# Editing a nanobody against a Zymobacter predicted pyrophosphatase

The target was a predicted pyrophosphatase from Zymobacter, or possibly one domain of it.

Target sequence: MGHTMKTNALCKGLALTALLSMAPLAQAAENWFLPQGSLACLTPESFEVQRKLVTQNKHEIAEDCGTTKERFIVNILQYSFFSGSHVKVLENGVELWVFSSTLDK

Starting nanobody, numbered sequentially: QVQLQESGGGLVQAGGSLRLSCAASGSTSSIKRVGWYRQAPGKEREFVAAIYGADYIKYADSVKGRFTISRDNAKNTVYLQMNSLKPEDTAVYYCAVITVQNIGPLYWGQGTQVTVSS

All structures and outcomes described here are computed predictions, and none was verified by measurement.

## Y56L and K58I

In the binder's CDR2, Tyr56 lay against target Thr43 and Pro44, and Lys58 formed a salt bridge with target Glu95. Carrying Y56L and K58I, the binder was predicted to bind less well than its parent, the starting design. The mutant had no reliable placement on the target. Losing the ring, the charge or both may have been responsible.

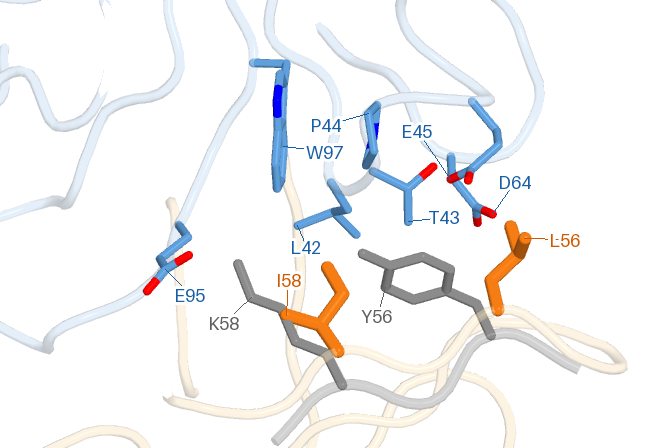
Y56L and K58I near target Thr43, Pro44 and Glu95, with old side chains gray, new ones orange and target residues blue. Only one of the repeated predictions is pictured each time, with dashes for its possible hydrogen bonds; the description keeps to bonds found in a majority of the models.

## R33L

Arg33 in CDR1 paired with target Asp64. When R33L was introduced, predicted binding held about steady, and the parent was retained. Leu33 only grazed target Val94, and the binder shifted. Its Lys32 now paired with Asp64, perhaps compensating for the missing arginine.

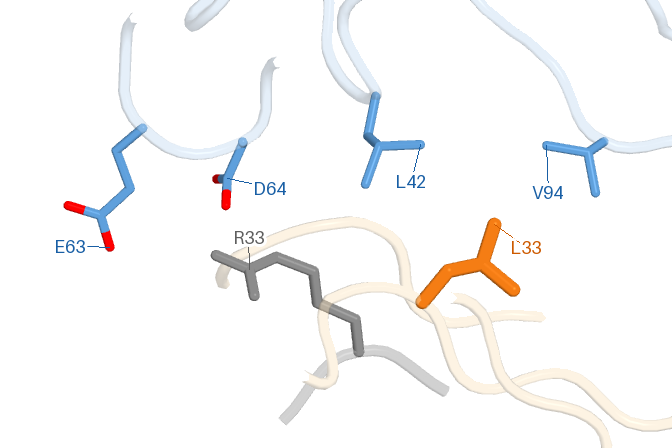
R33L with target Leu42, Glu63, Asp64 and Val94.

## Y56I and K58E

This mutant again replaced Tyr56, beside target Thr43 and Pro44, and Lys58, the partner of target Glu95. Predicted engagement of the target waned, and the edits were dropped. No dependable binding geometry emerged. Glu58 could have repelled Glu95, although its effect could not be separated from that of Ile56.

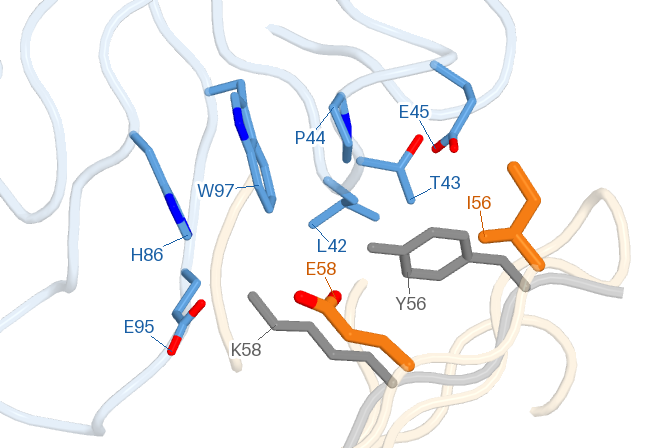
Y56I and K58E near target Thr43, Pro44 and Glu95.

## P105T

Pro105 in CDR3 rested on target Asn92 and Val94. Relative to the parent, P105T made the nanobody a better predicted binder, and it was carried forward. Thr105 hydrogen-bonded to target Glu70, which proline, lacking a donor, could not do. That bond probably helped, as may new packing by binder Ile98 and Ile103. The gain came even though Arg33 lost its salt bridge to target Asp64.

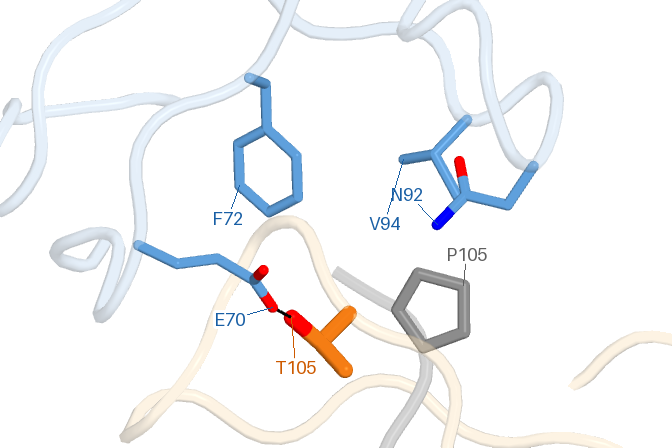
P105T with target Glu70, Asn92 and Val94.

## Y52V and G53R

In CDR2, Tyr52 covered target Leu42 and Thr43, while Gly53 scarcely reached Asp64. With Y52V and G53R, the binder was predicted to bind far more tightly, and it became the parent. Val52 contacted Thr43 and Asp64, Arg53 formed a salt bridge with Asp64, and binder Arg33 settled against Leu42. The smaller valine may have made room for arginine to reach the acid, but neither edit was tested alone.

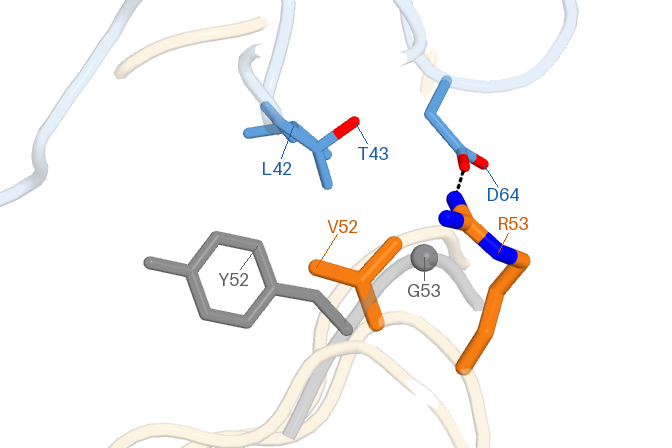
Y52V and G53R with target Leu42, Thr43 and Asp64.

## N102T

Asn102 in CDR3 leaned on target Lys69. Carrying N102T, the binder was impaired in predicted binding, so asparagine stayed. Thr102 made no lasting contact, and neighboring Ile103 lost its backbone hydrogen bond with target Thr67. The β-branched threonine may have disturbed the shape of the loop.

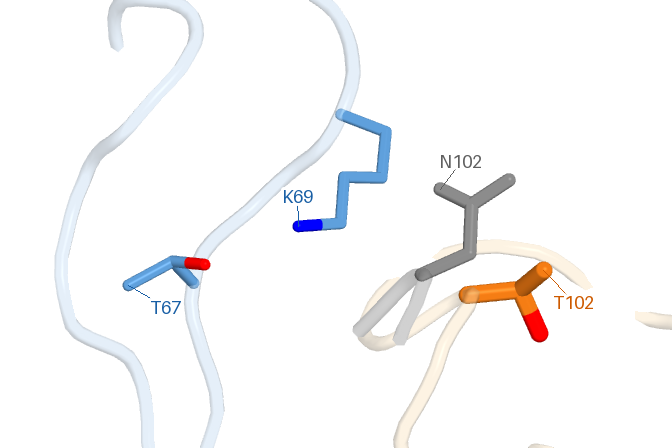
N102T with target Thr67 and Lys69.

## I103P and G104N

Ile103 in CDR3 nestled among target Ala40, Leu42, Cys65, Gly66 and Leu96 and bonded to the Thr67 backbone. The backbone of Gly104 bonded to target Asn92. When I103P and G104N were introduced, modelled binding became far looser, and the mutant was discarded.

The binder shifted, bringing Pro103 against target Phe72, Val89 and Leu96 and Asn104 against Phe72 and Glu91. The bonds to target Thr67 and Glu70 disappeared. Proline has no backbone NH and glycine permits unusual turns, so either edit could have distorted the loop.

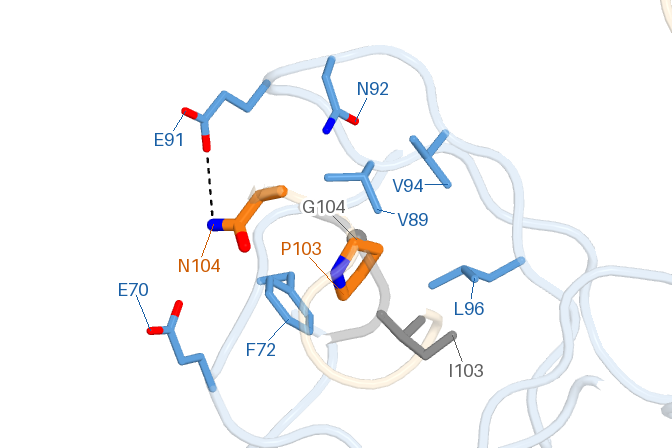
I103P and G104N near target Phe72, Val89, Glu91 and Leu96, with the old binder laid onto the new pose.

## R53W and Y56R

Binder Arg53 paired with target Asp64, and Tyr56 lay over target Thr43 and Pro44. Predicted engagement by the R53W and Y56R mutant weakened, and the parent stood. In a shifted pose, Trp53 merely brushed Glu63 and Asp64, while Arg56 kept the tyrosine's contacts and paired with target Glu45. The new salt bridge apparently did not make up for what was lost.

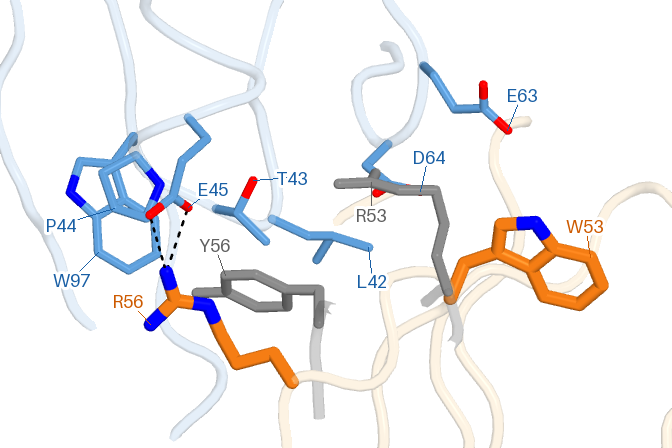
R53W and Y56R with target Thr43, Pro44, Glu45 and Asp64.

## Y56N and I103L

Binder Tyr56 spanned target Thr43 and Pro44, and Ile103 occupied the patch bordered by target Leu42 and Leu96. Relative to the parent, Y56N and I103L gave a poorer predicted binder and were not kept. Asn56 no longer reached Pro44, and Leu103 kept the Thr67 backbone bond but missed Leu96. Binder Arg33 also left Leu42. Reduced nonpolar packing at either edited site could explain the decline.

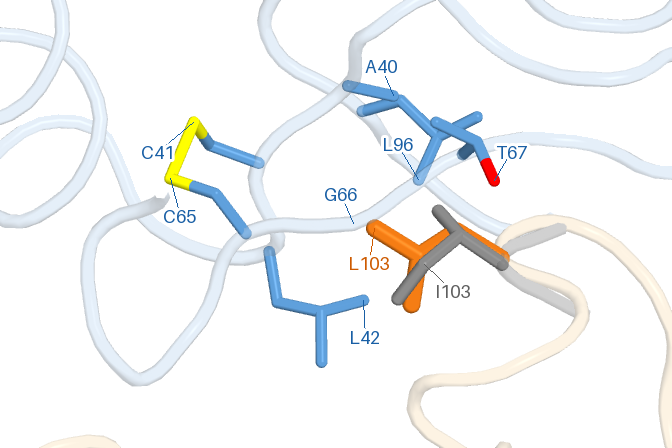
I103L with target Ala40, Leu42, Cys65, Thr67 and Leu96.

## K32R and R33L

In CDR1, Lys32 formed a salt bridge with target Glu63, and Arg33 rested on target Leu42. With K32R and R33L, the binder was expected to bind about as tightly as the parent, which remained in place. Arg32 hydrogen-bonded to the Glu63 backbone, and Leu33 preserved the Leu42 contact, suggesting a roughly even exchange.

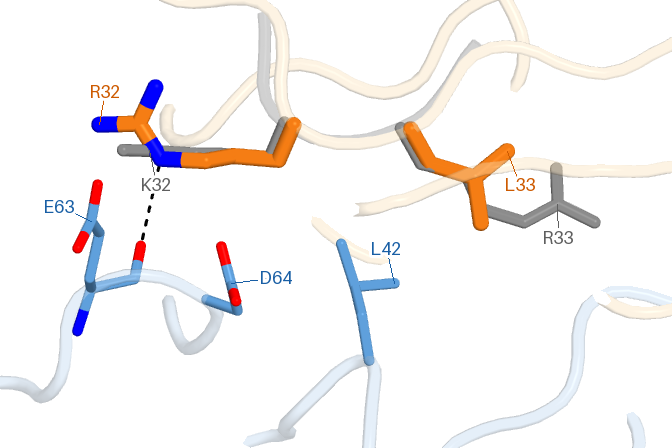
K32R and R33L with target Leu42, Glu63 and Asp64.

## V100R and Q101E

In CDR3, Val100 lightly touched target Cys65, Gly66 and Thr67, and Gln101 skimmed Thr67 and Lys69. Carrying V100R and Q101E, the binder improved in predicted binding and became the parent. Arg100 made a backbone-to-backbone hydrogen bond with Thr67, while Glu101 remained peripheral. Such a bond needs no particular side chain, so the pair may have acted by repositioning the loop.

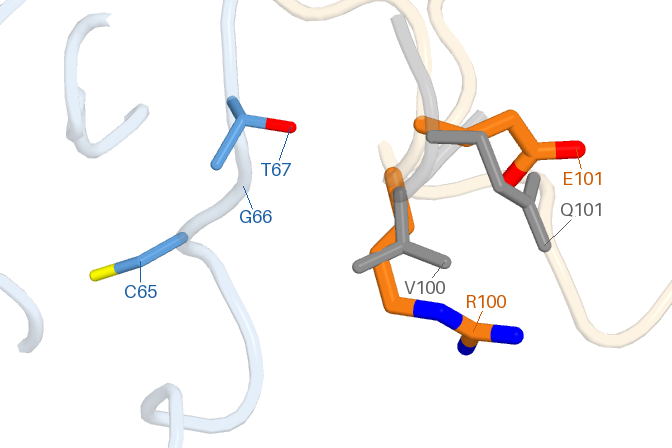
V100R and Q101E with target Cys65, Gly66 and Thr67.

## K32E and G104F

Binder Lys32 held target Glu63 by a salt bridge and a hydrogen bond to its backbone, while Gly104 bonded to target Asn92. When K32E and G104F were introduced, predicted binding loosened greatly, and both were rejected. The mutant could not be placed with confidence. Repulsion between Glu32 and Glu63, or crowding of the loop by Phe104, were plausible causes.

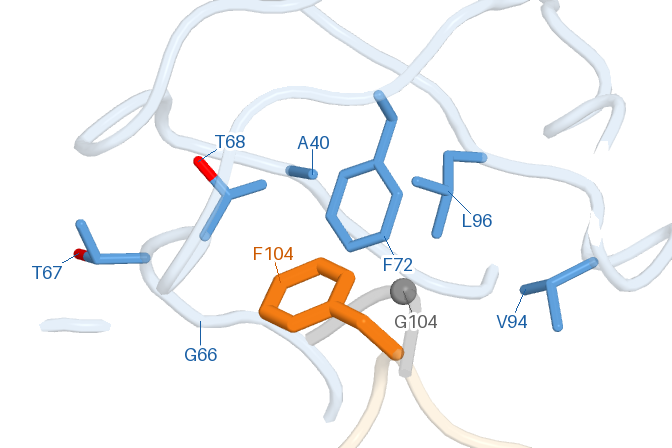
G104F near target Thr67, Phe72, Val94 and Leu96.

## R53L and K58W

In CDR2, Arg53 and Lys58 formed salt bridges with target Asp64 and Glu95, respectively. Modelled engagement by the R53L and K58W mutant fell sharply, and the parent was kept. The binder shifted, with Leu53 hardly touching Glu63 and Asp64 and Trp58 lying on target Thr43. Nonpolar bulk seemed a poor substitute for charges that complemented this acidic surface.

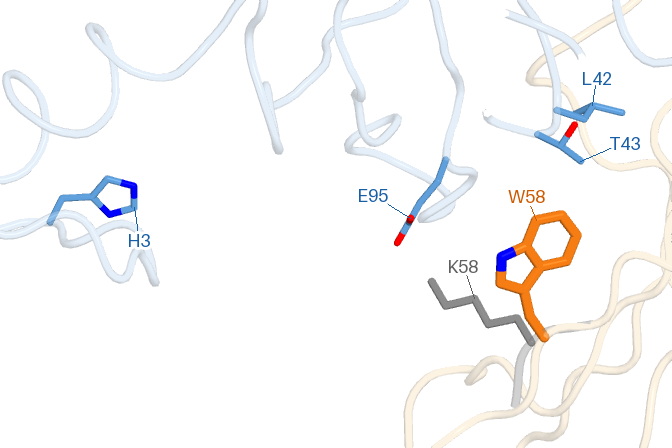
K58W with target Leu42, Thr43 and Glu95.

## K58H and T105I

Binder Lys58 paired with target Glu95, and Thr105 hydrogen-bonded to target Glu70. Relative to the parent, K58H and T105I made a poorer predicted binder and were set aside. His58, shorter and mostly uncharged, found no stable partner. Ile105 touched Glu70 and Phe72 but had no hydroxyl to offer, and Arg100 lost its bond to target Thr67. These missing polar interactions probably outweighed the added packing.

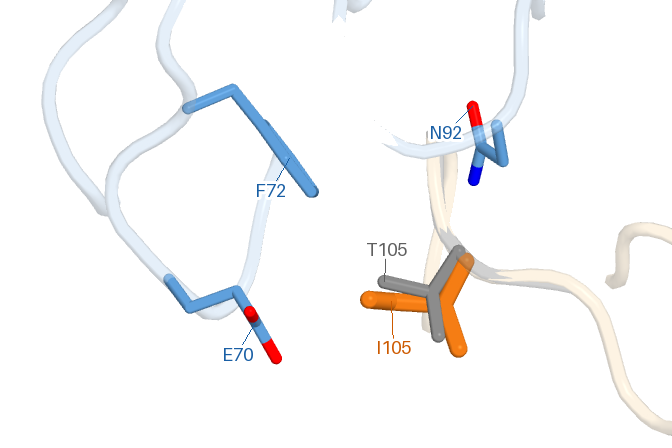
T105I with target Glu70, Phe72 and Asn92.

## R33L

In the current parent, Arg33 lay against target Leu42. With R33L, the binder was predicted to bind more loosely, so arginine stayed. Leu33 still met Leu42, and binder Asn102 gained a hydrogen bond to the backbone of target Lys69, so the contacts did not explain the loss. Since earlier mutants had tolerated Leu33, its effect seemed to depend on the surrounding sequence.

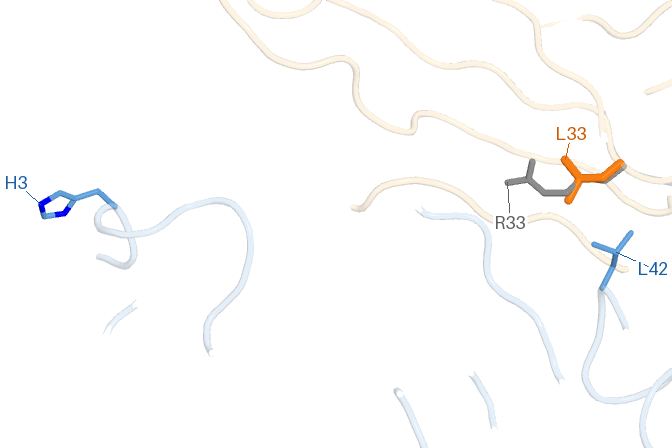
R33L with target His3 and Leu42.

## R53F and Y56F

Binder Arg53 paired with target Asp64, and Tyr56 sat on target Thr43 and Pro44. Carrying R53F and Y56F, the binder declined in predicted binding, and neither edit was adopted. Phe56 kept the tyrosine's contacts and added target Trp97, whereas Phe53 only grazed Asp64. The lost salt bridge was the likelier cause, though the edits were not separated.

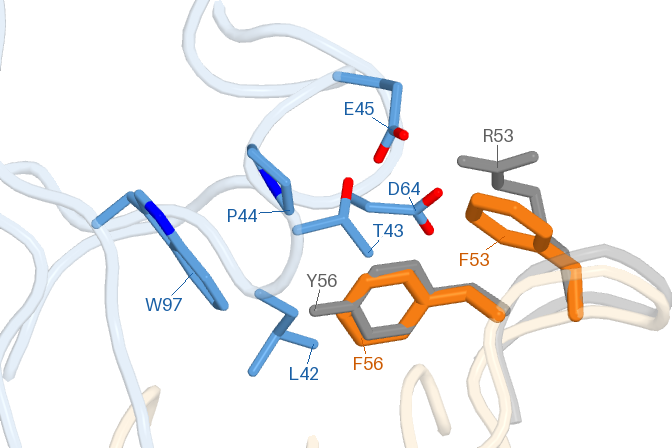
R53F and Y56F with target Thr43, Pro44, Asp64 and Trp97.

## The final design and what the target favors

The best design combined Y52V, G53R, V100R, Q101E and P105T. It had a confidently modelled interface and was predicted to bind far better than the starting nanobody.

Final sequence: QVQLQESGGGLVQAGGSLRLSCAASGSTSSIKRVGWYRQAPGKEREFVAAIVRADYIKYADSVKGRFTISRDNAKNTVYLQMNSLKPEDTAVYYCAVITRENIGTLYWGQGTQVTVSS

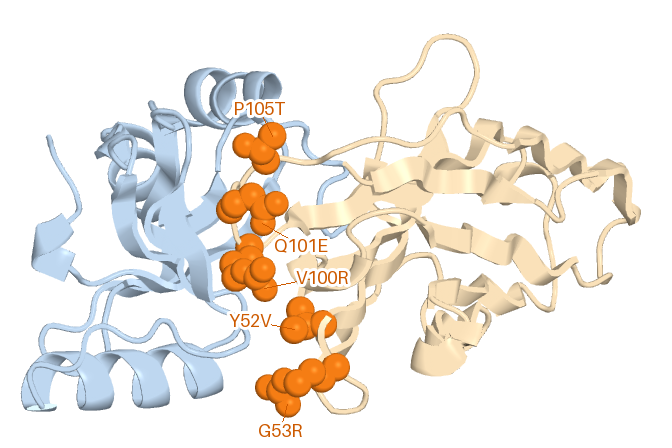
The whole final complex, with the target pale blue, the binder pale orange and side chains that differ from the start as orange spheres.

The predictions favored positive side chains facing the target's acids: binder Lys32 at Glu63, Arg53 at Asp64 and Lys58 at Glu95. They also favored a compact Val52 beside Arg53, an aromatic residue at binder position 56 over target Thr43 and Pro44, and Arg33 against target Leu42.

In CDR3, the favored arrangement put Ile103 in the largely nonpolar patch around target Leu42 and Leu96, with the backbones of Arg100 and Ile103 bonded to target Thr67. Around these, it placed Asn102 against target Lys69, a flexible Gly104 at Asn92, and a small hydrogen-bond donor, Thr105, at Glu70.

The predictions argued against removing the positive charge at binder position 53 or 58, reversing it at 32, or putting proline at 103 or a larger residue at 104. Those edits were all tested in pairs, so their individual costs remained uncertain.